Engineer: The binder covers a surface of strands and adjoining loops on Immunity protein 35 from Flavobacteriales.

The target sequence, possibly one domain of the protein, is: MKEQALIEQVENYLLDSDTNFVKNSVRYVGVRENHVISNEKPKDYYFLNYDAVADENNQYSTQSYFVLIDKISKKISYILGPQSLEKIEDTE

The starting design, a 67-residue minibinder, is: MTKEQEEIEKHREKLLKELLNNKGDFQLLKSAIELEFETKAKQGKITKKDLKDFFKEVEEIEKYKNQ

The predicted pose of the binder on its target:
Amino acid sequence: MKEQALIEQVENYLLDSDTNFVKNSVRYVGVRENHVISNEKPKDYYFLNYDAVADENNQYSTQSYFVLIDKISKKISYILGPQSLEKIEDTE
Amino acid sequence: MTKEQEEIEKHREKLLKELLNNKGDFQLLKSAIELEFETKAKQGKITKKDLKDFFKEVEEIEKYKNQ
């Protein structure tokens, strides 16, 4: 399924980057079309959500993150946290 | 309350707290959480009233932060 493929893509990205995320928390949120982020050209993005562990010793300490995937390129473009927005550039 | 409804409510409270405490890109975070709950309403997981109440809470947070 298209949504499941996106979920797996995000899970693989998080595992590859050693992100301490809550297992099975990655979920499909939806799509925004013609969406402007910063000063960049409007694009269509898939939005997914995951929970990150903020404190390894506190099961209540998670933070919500959104992953924005360029709908055309299928590449992860941004990770939006509660206090942050990270632009993800292509890797070699 | 079902397990799914309980999880939705916990997630709602968490997101609203994160939005209230946001010091970064408020408008993008607002847009992301609104999309999530719009989608839940389209899927029938929350009612139209629940969605309206959620949007009202988001709007109140935005007003508070702009004072």

How do they meet?

Analyst: All structures and outcomes here are model predictions, untested by experiment. The binder's first helix makes polar contacts with target D51, T62 and S64. Its second helix lies against target V29, R32, F47, F66 and L80.

Engineer: What does the first trial, L28->S in the second helix, do?

Analyst: It comes out ahead in the prediction and becomes the current lead. Leucine rests against target H35, I37, L80 and L85, while serine keeps only I37 and L80. Reduced packing does not explain the gain.

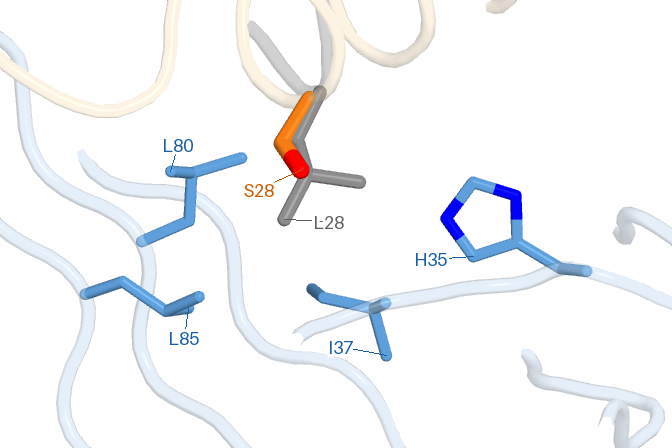
L28->S, with the old side chain gray, the new one orange, and target H35, I37, L80 and L85 blue. These views use one predicted model apiece and draw its polar contacts as dashes; the text follows the consensus of the predictions, so the two can differ.

Engineer: And E13->L + A32->G + I33->V on that lead?

Analyst: Predicted affinity is far lower. Binder position 13 has no steady contact either way, and 33 still meets target F66. Glycine gives up alanine's packing against target F47 and F66 and may loosen the helix, though its effect is not isolated.

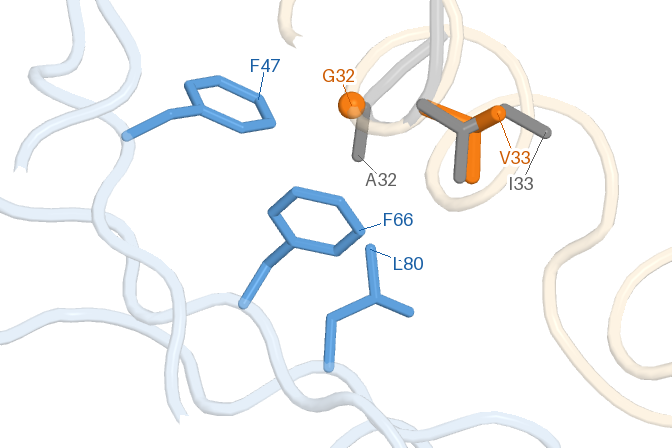
A32->G + I33->V beside target F47, F66 and L80.

Engineer: What about G24->H, in the loop between those helices?

Analyst: The prediction is about level, so the lead stays. Glycine only grazes target Q83, while histidine lies against Q83, S84 and L85 to no evident benefit.

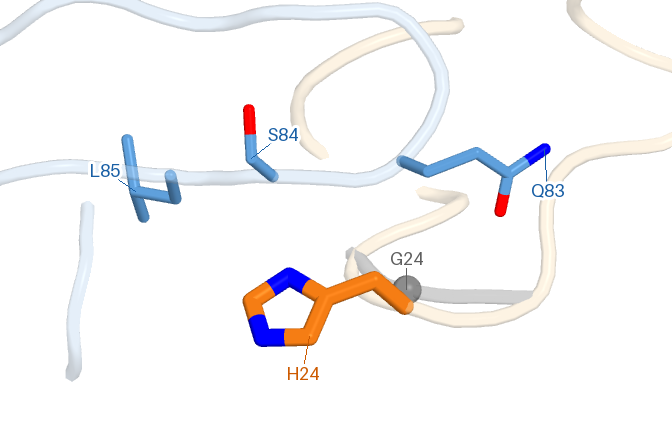
G24->H near target Q83, S84 and L85.

Engineer: How does E38->Q fare in the second helix?

Analyst: Predicted affinity hardly moves, and glutamate stays. In this lead, either side chain only brushes target R32, so the charge probably contributes little.

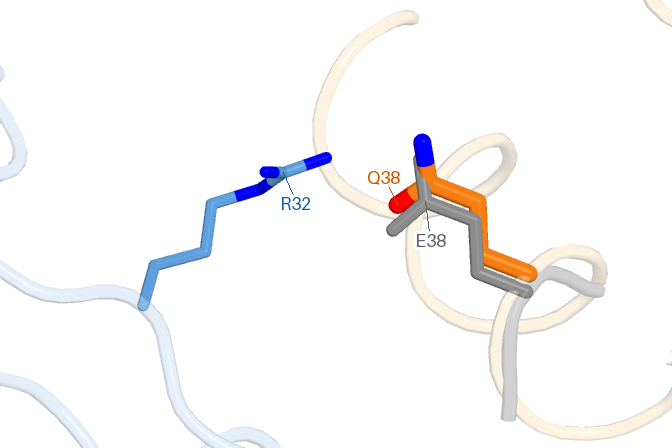
E38->Q beside target R32.

Engineer: And D25->E in the loop?

Analyst: The calculation has no real preference, so aspartate remains. The longer glutamate settles against target L85, which aspartate scarcely reaches, but gains no advantage.

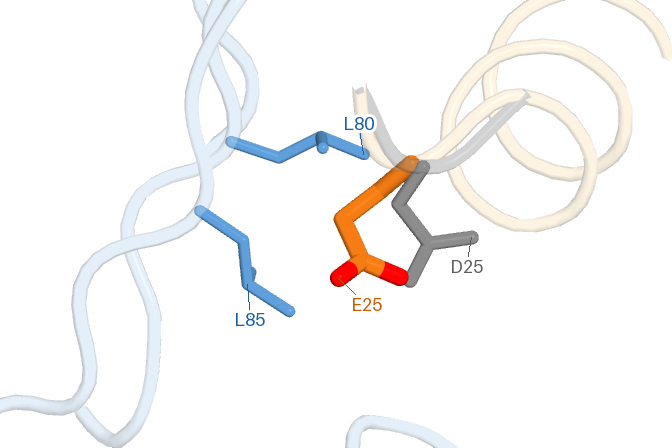
D25->E with target L80 and L85.

Engineer: What happens with E18->L in the first helix?

Analyst: It is predicted to bind far more weakly. Glutamate hydrogen-bonds to both the backbone and side chain of target S64. Leucine cannot, and keeps only the contact with target P82. Binder K14 also loses target T62 and Q63, suggesting that position 18 supports a wider polar network.

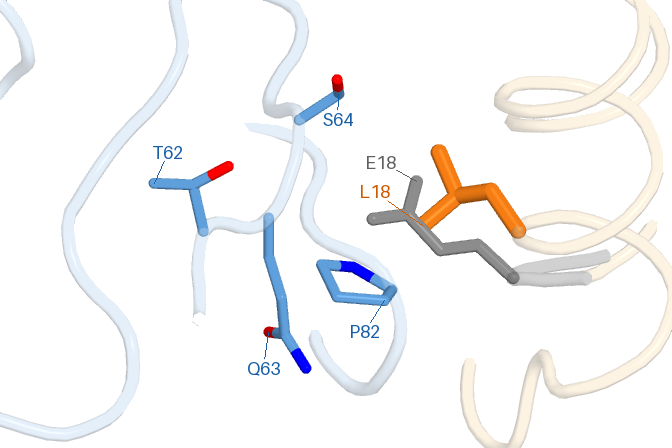
E18->L facing target T62, Q63, S64 and P82.

Engineer: How about N21->H + L29->Y + L35->K?

Analyst: The calculation strongly disfavors it. Binder position 21 keeps its backbone bond to target Q83, and tyrosine adds contacts with target S64, G81 and P82. Lysine bonds to the backbone of target V31 but abandons leucine's packing against V29, G30 and F47. A charge may suit that hydrophobic patch poorly, though the mutations are not separated.

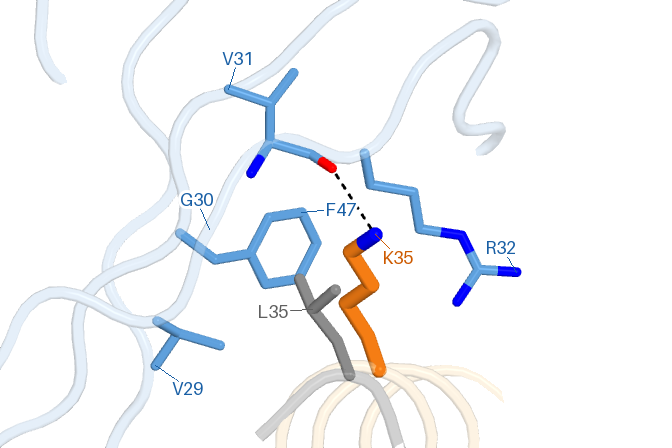
L35->K among target V29, G30, V31, R32 and F47.

Engineer: What does E18->V give?

Analyst: It comes out far behind in the prediction. Like leucine, valine touches target P82 but loses the hydrogen bonds to S64, again suggesting that this spot needs a polar partner.

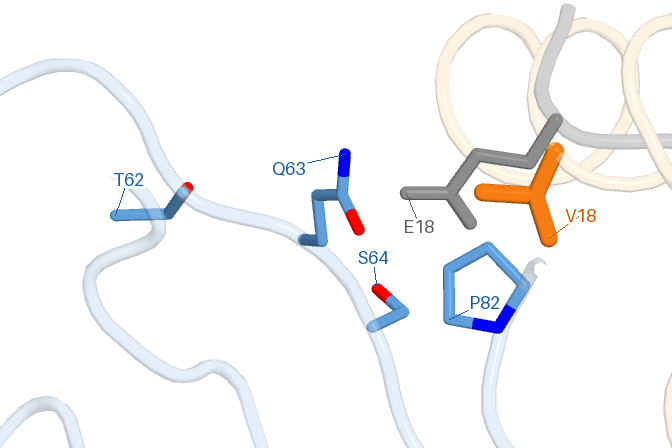
E18->V with target T62, Q63, S64 and P82.

Engineer: And K14->I + L35->M + E36->S?

Analyst: Predicted affinity is lower. Isoleucine forfeits lysine's salt bridge to target D51 and hydrogen bond to T62. Methionine keeps most of leucine's packing, and binder position 36 shifts from target V29 to F66. The lost polar links may be the cost, even though binder H11 gains hydrogen bonds.

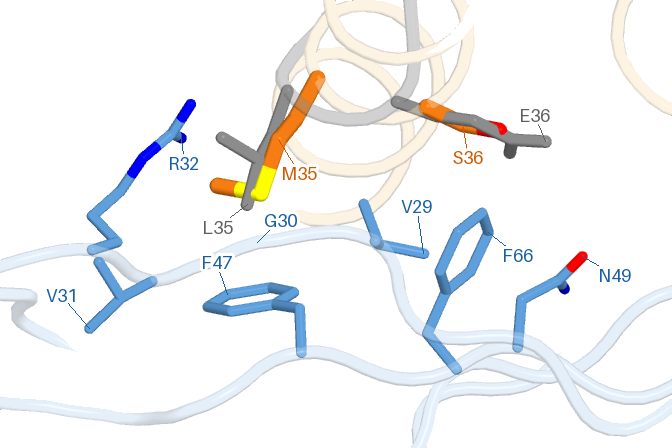
L35->M + E36->S near target V29, R32, F47 and F66.

Engineer: What about the trial with E18->V + A32->E + E36->S?

Analyst: It is heavily disfavored by the calculation. The binder cannot be placed reliably, so its new contacts are unknown. Valine is already costly alone, and glutamate might fit poorly where alanine meets target F47 and F66.

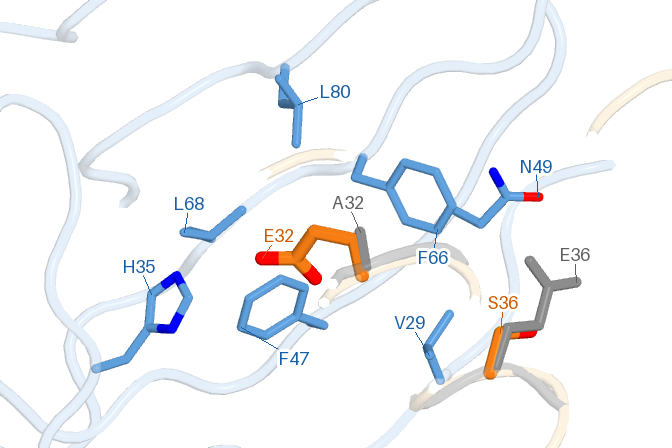
A32->E + E36->S, overlaid on the earlier design's pose, near target V29, F47, N49 and F66.

Engineer: How does H11->R + E18->Q + A41->N do?

Analyst: It is predicted to bind more tightly, and all three mutations join S28 in the current lead. Histidine only skims target N49 and S64, whereas the longer, positive arginine forms a salt bridge with D51 and a hydrogen bond to S64. Glutamine retains the bond to that serine's backbone and adds packing against target Q63. Binder N41 makes no steady contact, while binder E36 gains a bond to target N49. Arginine plausibly helps, but its share is not isolated.

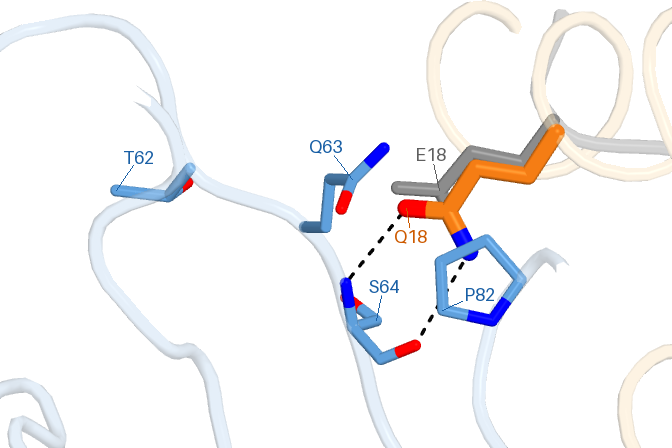
E18->Q beside target T62, Q63, S64 and P82.

Engineer: What does L35->T do to this lead?

Analyst: Predicted affinity is much lower. Threonine hydrogen-bonds to target R32 and still touches F47, but loses V29 and G30. It is probably too short to cover the patch. Binder S31 also loses a bond to target R32.

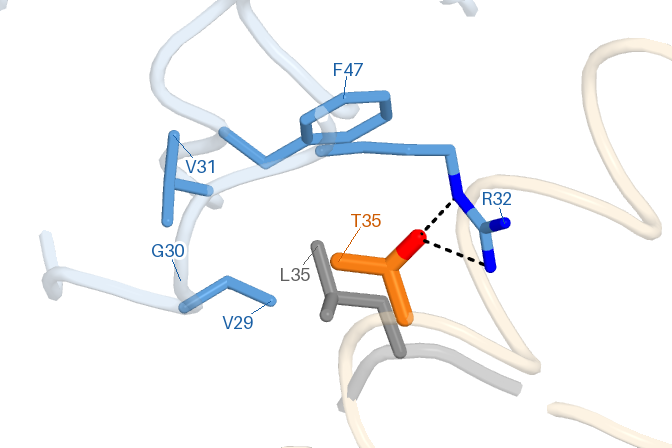
L35->T with target V29, G30, V31, R32 and F47.

Engineer: And Q18->N?

Analyst: That comes out behind in the prediction. Asparagine offers the same amide on a shorter chain, and it keeps target P82 while losing Q63 and S64. Binder K14 loses its salt bridge too. Reach appears to matter along with polarity.

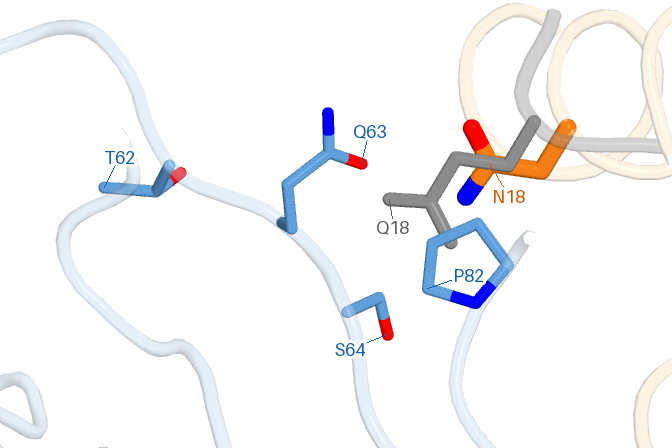
Q18->N facing target T62, Q63, S64 and P82.

Engineer: How about L29->F + Q43->E + T47->S?

Analyst: The prediction is roughly a tie, so none is kept. Phenylalanine extends leucine's contact with target F66 to G81 and P82, with no net gain for the set. The other two positions have no steady target contact.

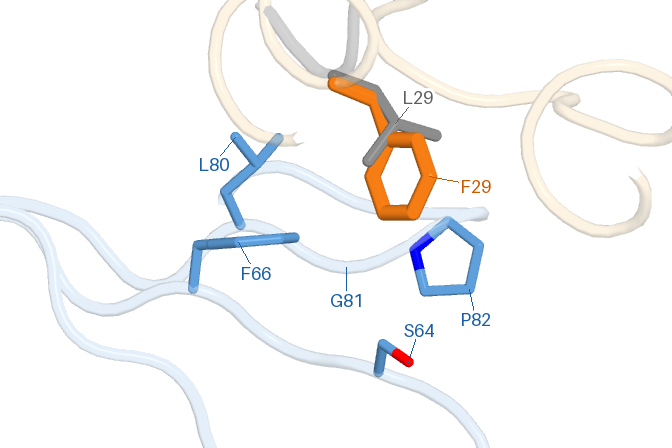
L29->F near target F66, G81 and P82.

Engineer: What about G24->Y in the loop?

Analyst: Predicted binding is about unchanged, and glycine stays. Like histidine, tyrosine lies along target Q83, S84 and L85, so covering this stretch seems to add little.

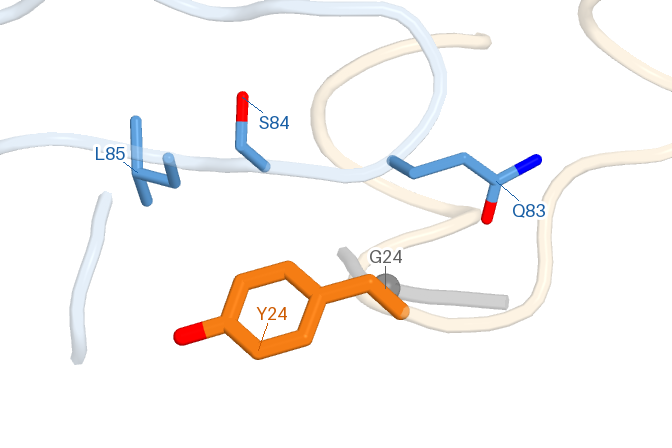
G24->Y beside target Q83, S84 and L85.

Engineer: And K45->L + E59->D + K65->R, in the next loop and third helix?

Analyst: This variant is predicted to bind more weakly. None of these positions steadily touches the target before or after, so the contacts do not explain it.

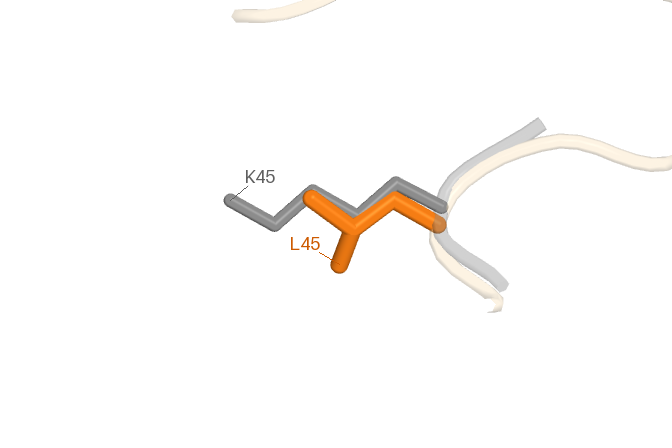
K45->L, with no target residue close enough to draw.

Engineer: What comes of Q18->S + L35->Y + E38->Y?

Analyst: It falls far behind in the prediction, with no dependable placement on the target. The replaced residues bond to target S64, cover the patch around F47 and pair with R32, respectively. Serine may be too short, as asparagine seems to be, but no single mutation can be blamed.

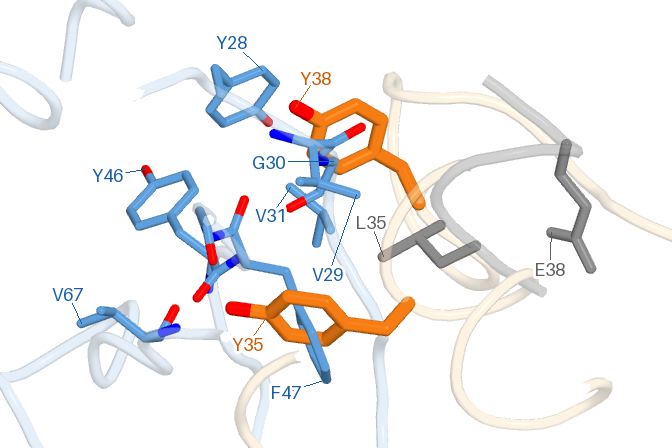
L35->Y + E38->Y, overlaid on the earlier design's pose, near target V29, G30, V31 and F47.

Engineer: And L29->F + L35->Y + V58->I?

Analyst: The calculation favors it, and all three enter the current lead. Phenylalanine again spans target F66, G81 and P82. Tyrosine preserves leucine's packing against target V29, G30, R32 and F47 and adds a hydrogen bond to the backbone of V31. Binder I58 makes no steady contact, and binder E38 and T39 lose polar links. A ring with a polar tip may suit the patch, although tyrosine also appears in the previous trial, so credit belongs to the combination.

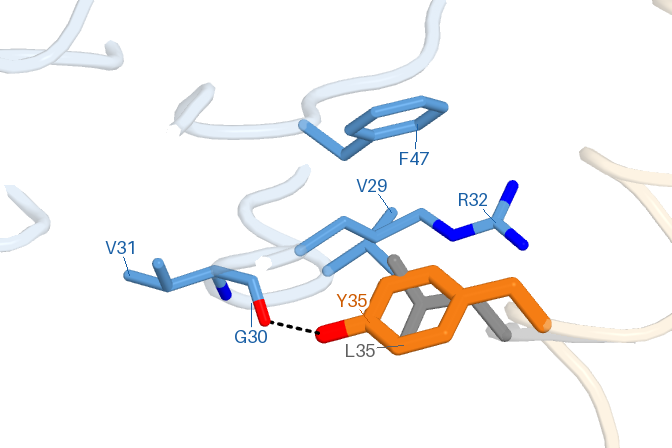
L35->Y among target V29, G30, V31, R32 and F47.

Engineer: Which design is best overall?

Analyst: That one, carrying H11->R + E18->Q + L28->S + L29->F + L35->Y + A41->N + V58->I. It comes out far ahead of the start in the prediction, with a confidently modelled interface.

Its sequence is: MTKEQEEIEKRREKLLKQLLNNKGDFQSFKSAIEYEFETKNKQGKITKKDLKDFFKEIEEIEKYKNQ

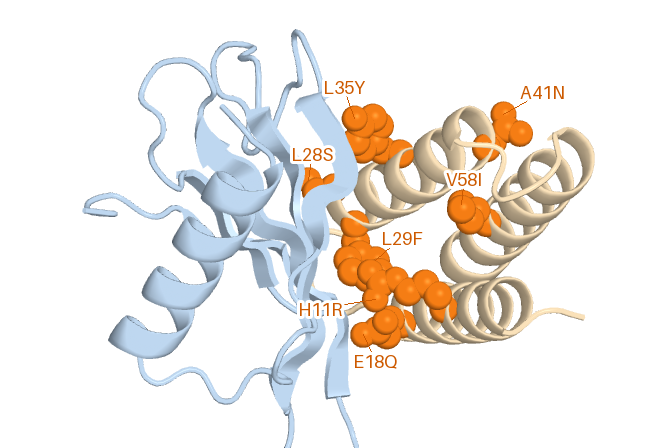
The final complex, with the target pale blue, the binder pale orange and side chains that differ from the start as orange spheres.

Engineer: So what does this target want from a binder?

Analyst: In the first helix, the predictions favor positive side chains at binder positions 11 and 14, facing target D51. At binder position 18 they favor glutamine or glutamate, long and polar enough to bond to target S64.

In the second helix, they favor serine over leucine at 28, and leucine or phenylalanine at 29 against target F66, with binder A32 and I33 retained alongside. Binder position 35 does best covering the target's V29, G30 and F47 patch with leucine or, in the final combination, tyrosine.

They argue against hydrophobic or shortened side chains at binder position 18 and threonine at 35. Less certainly, since the evidence comes from combinations, they also discourage lysine at 35, isoleucine at 14, and glycine or glutamate at 32. Extra contact from binder loop positions 24 and 25 brings no predicted gain.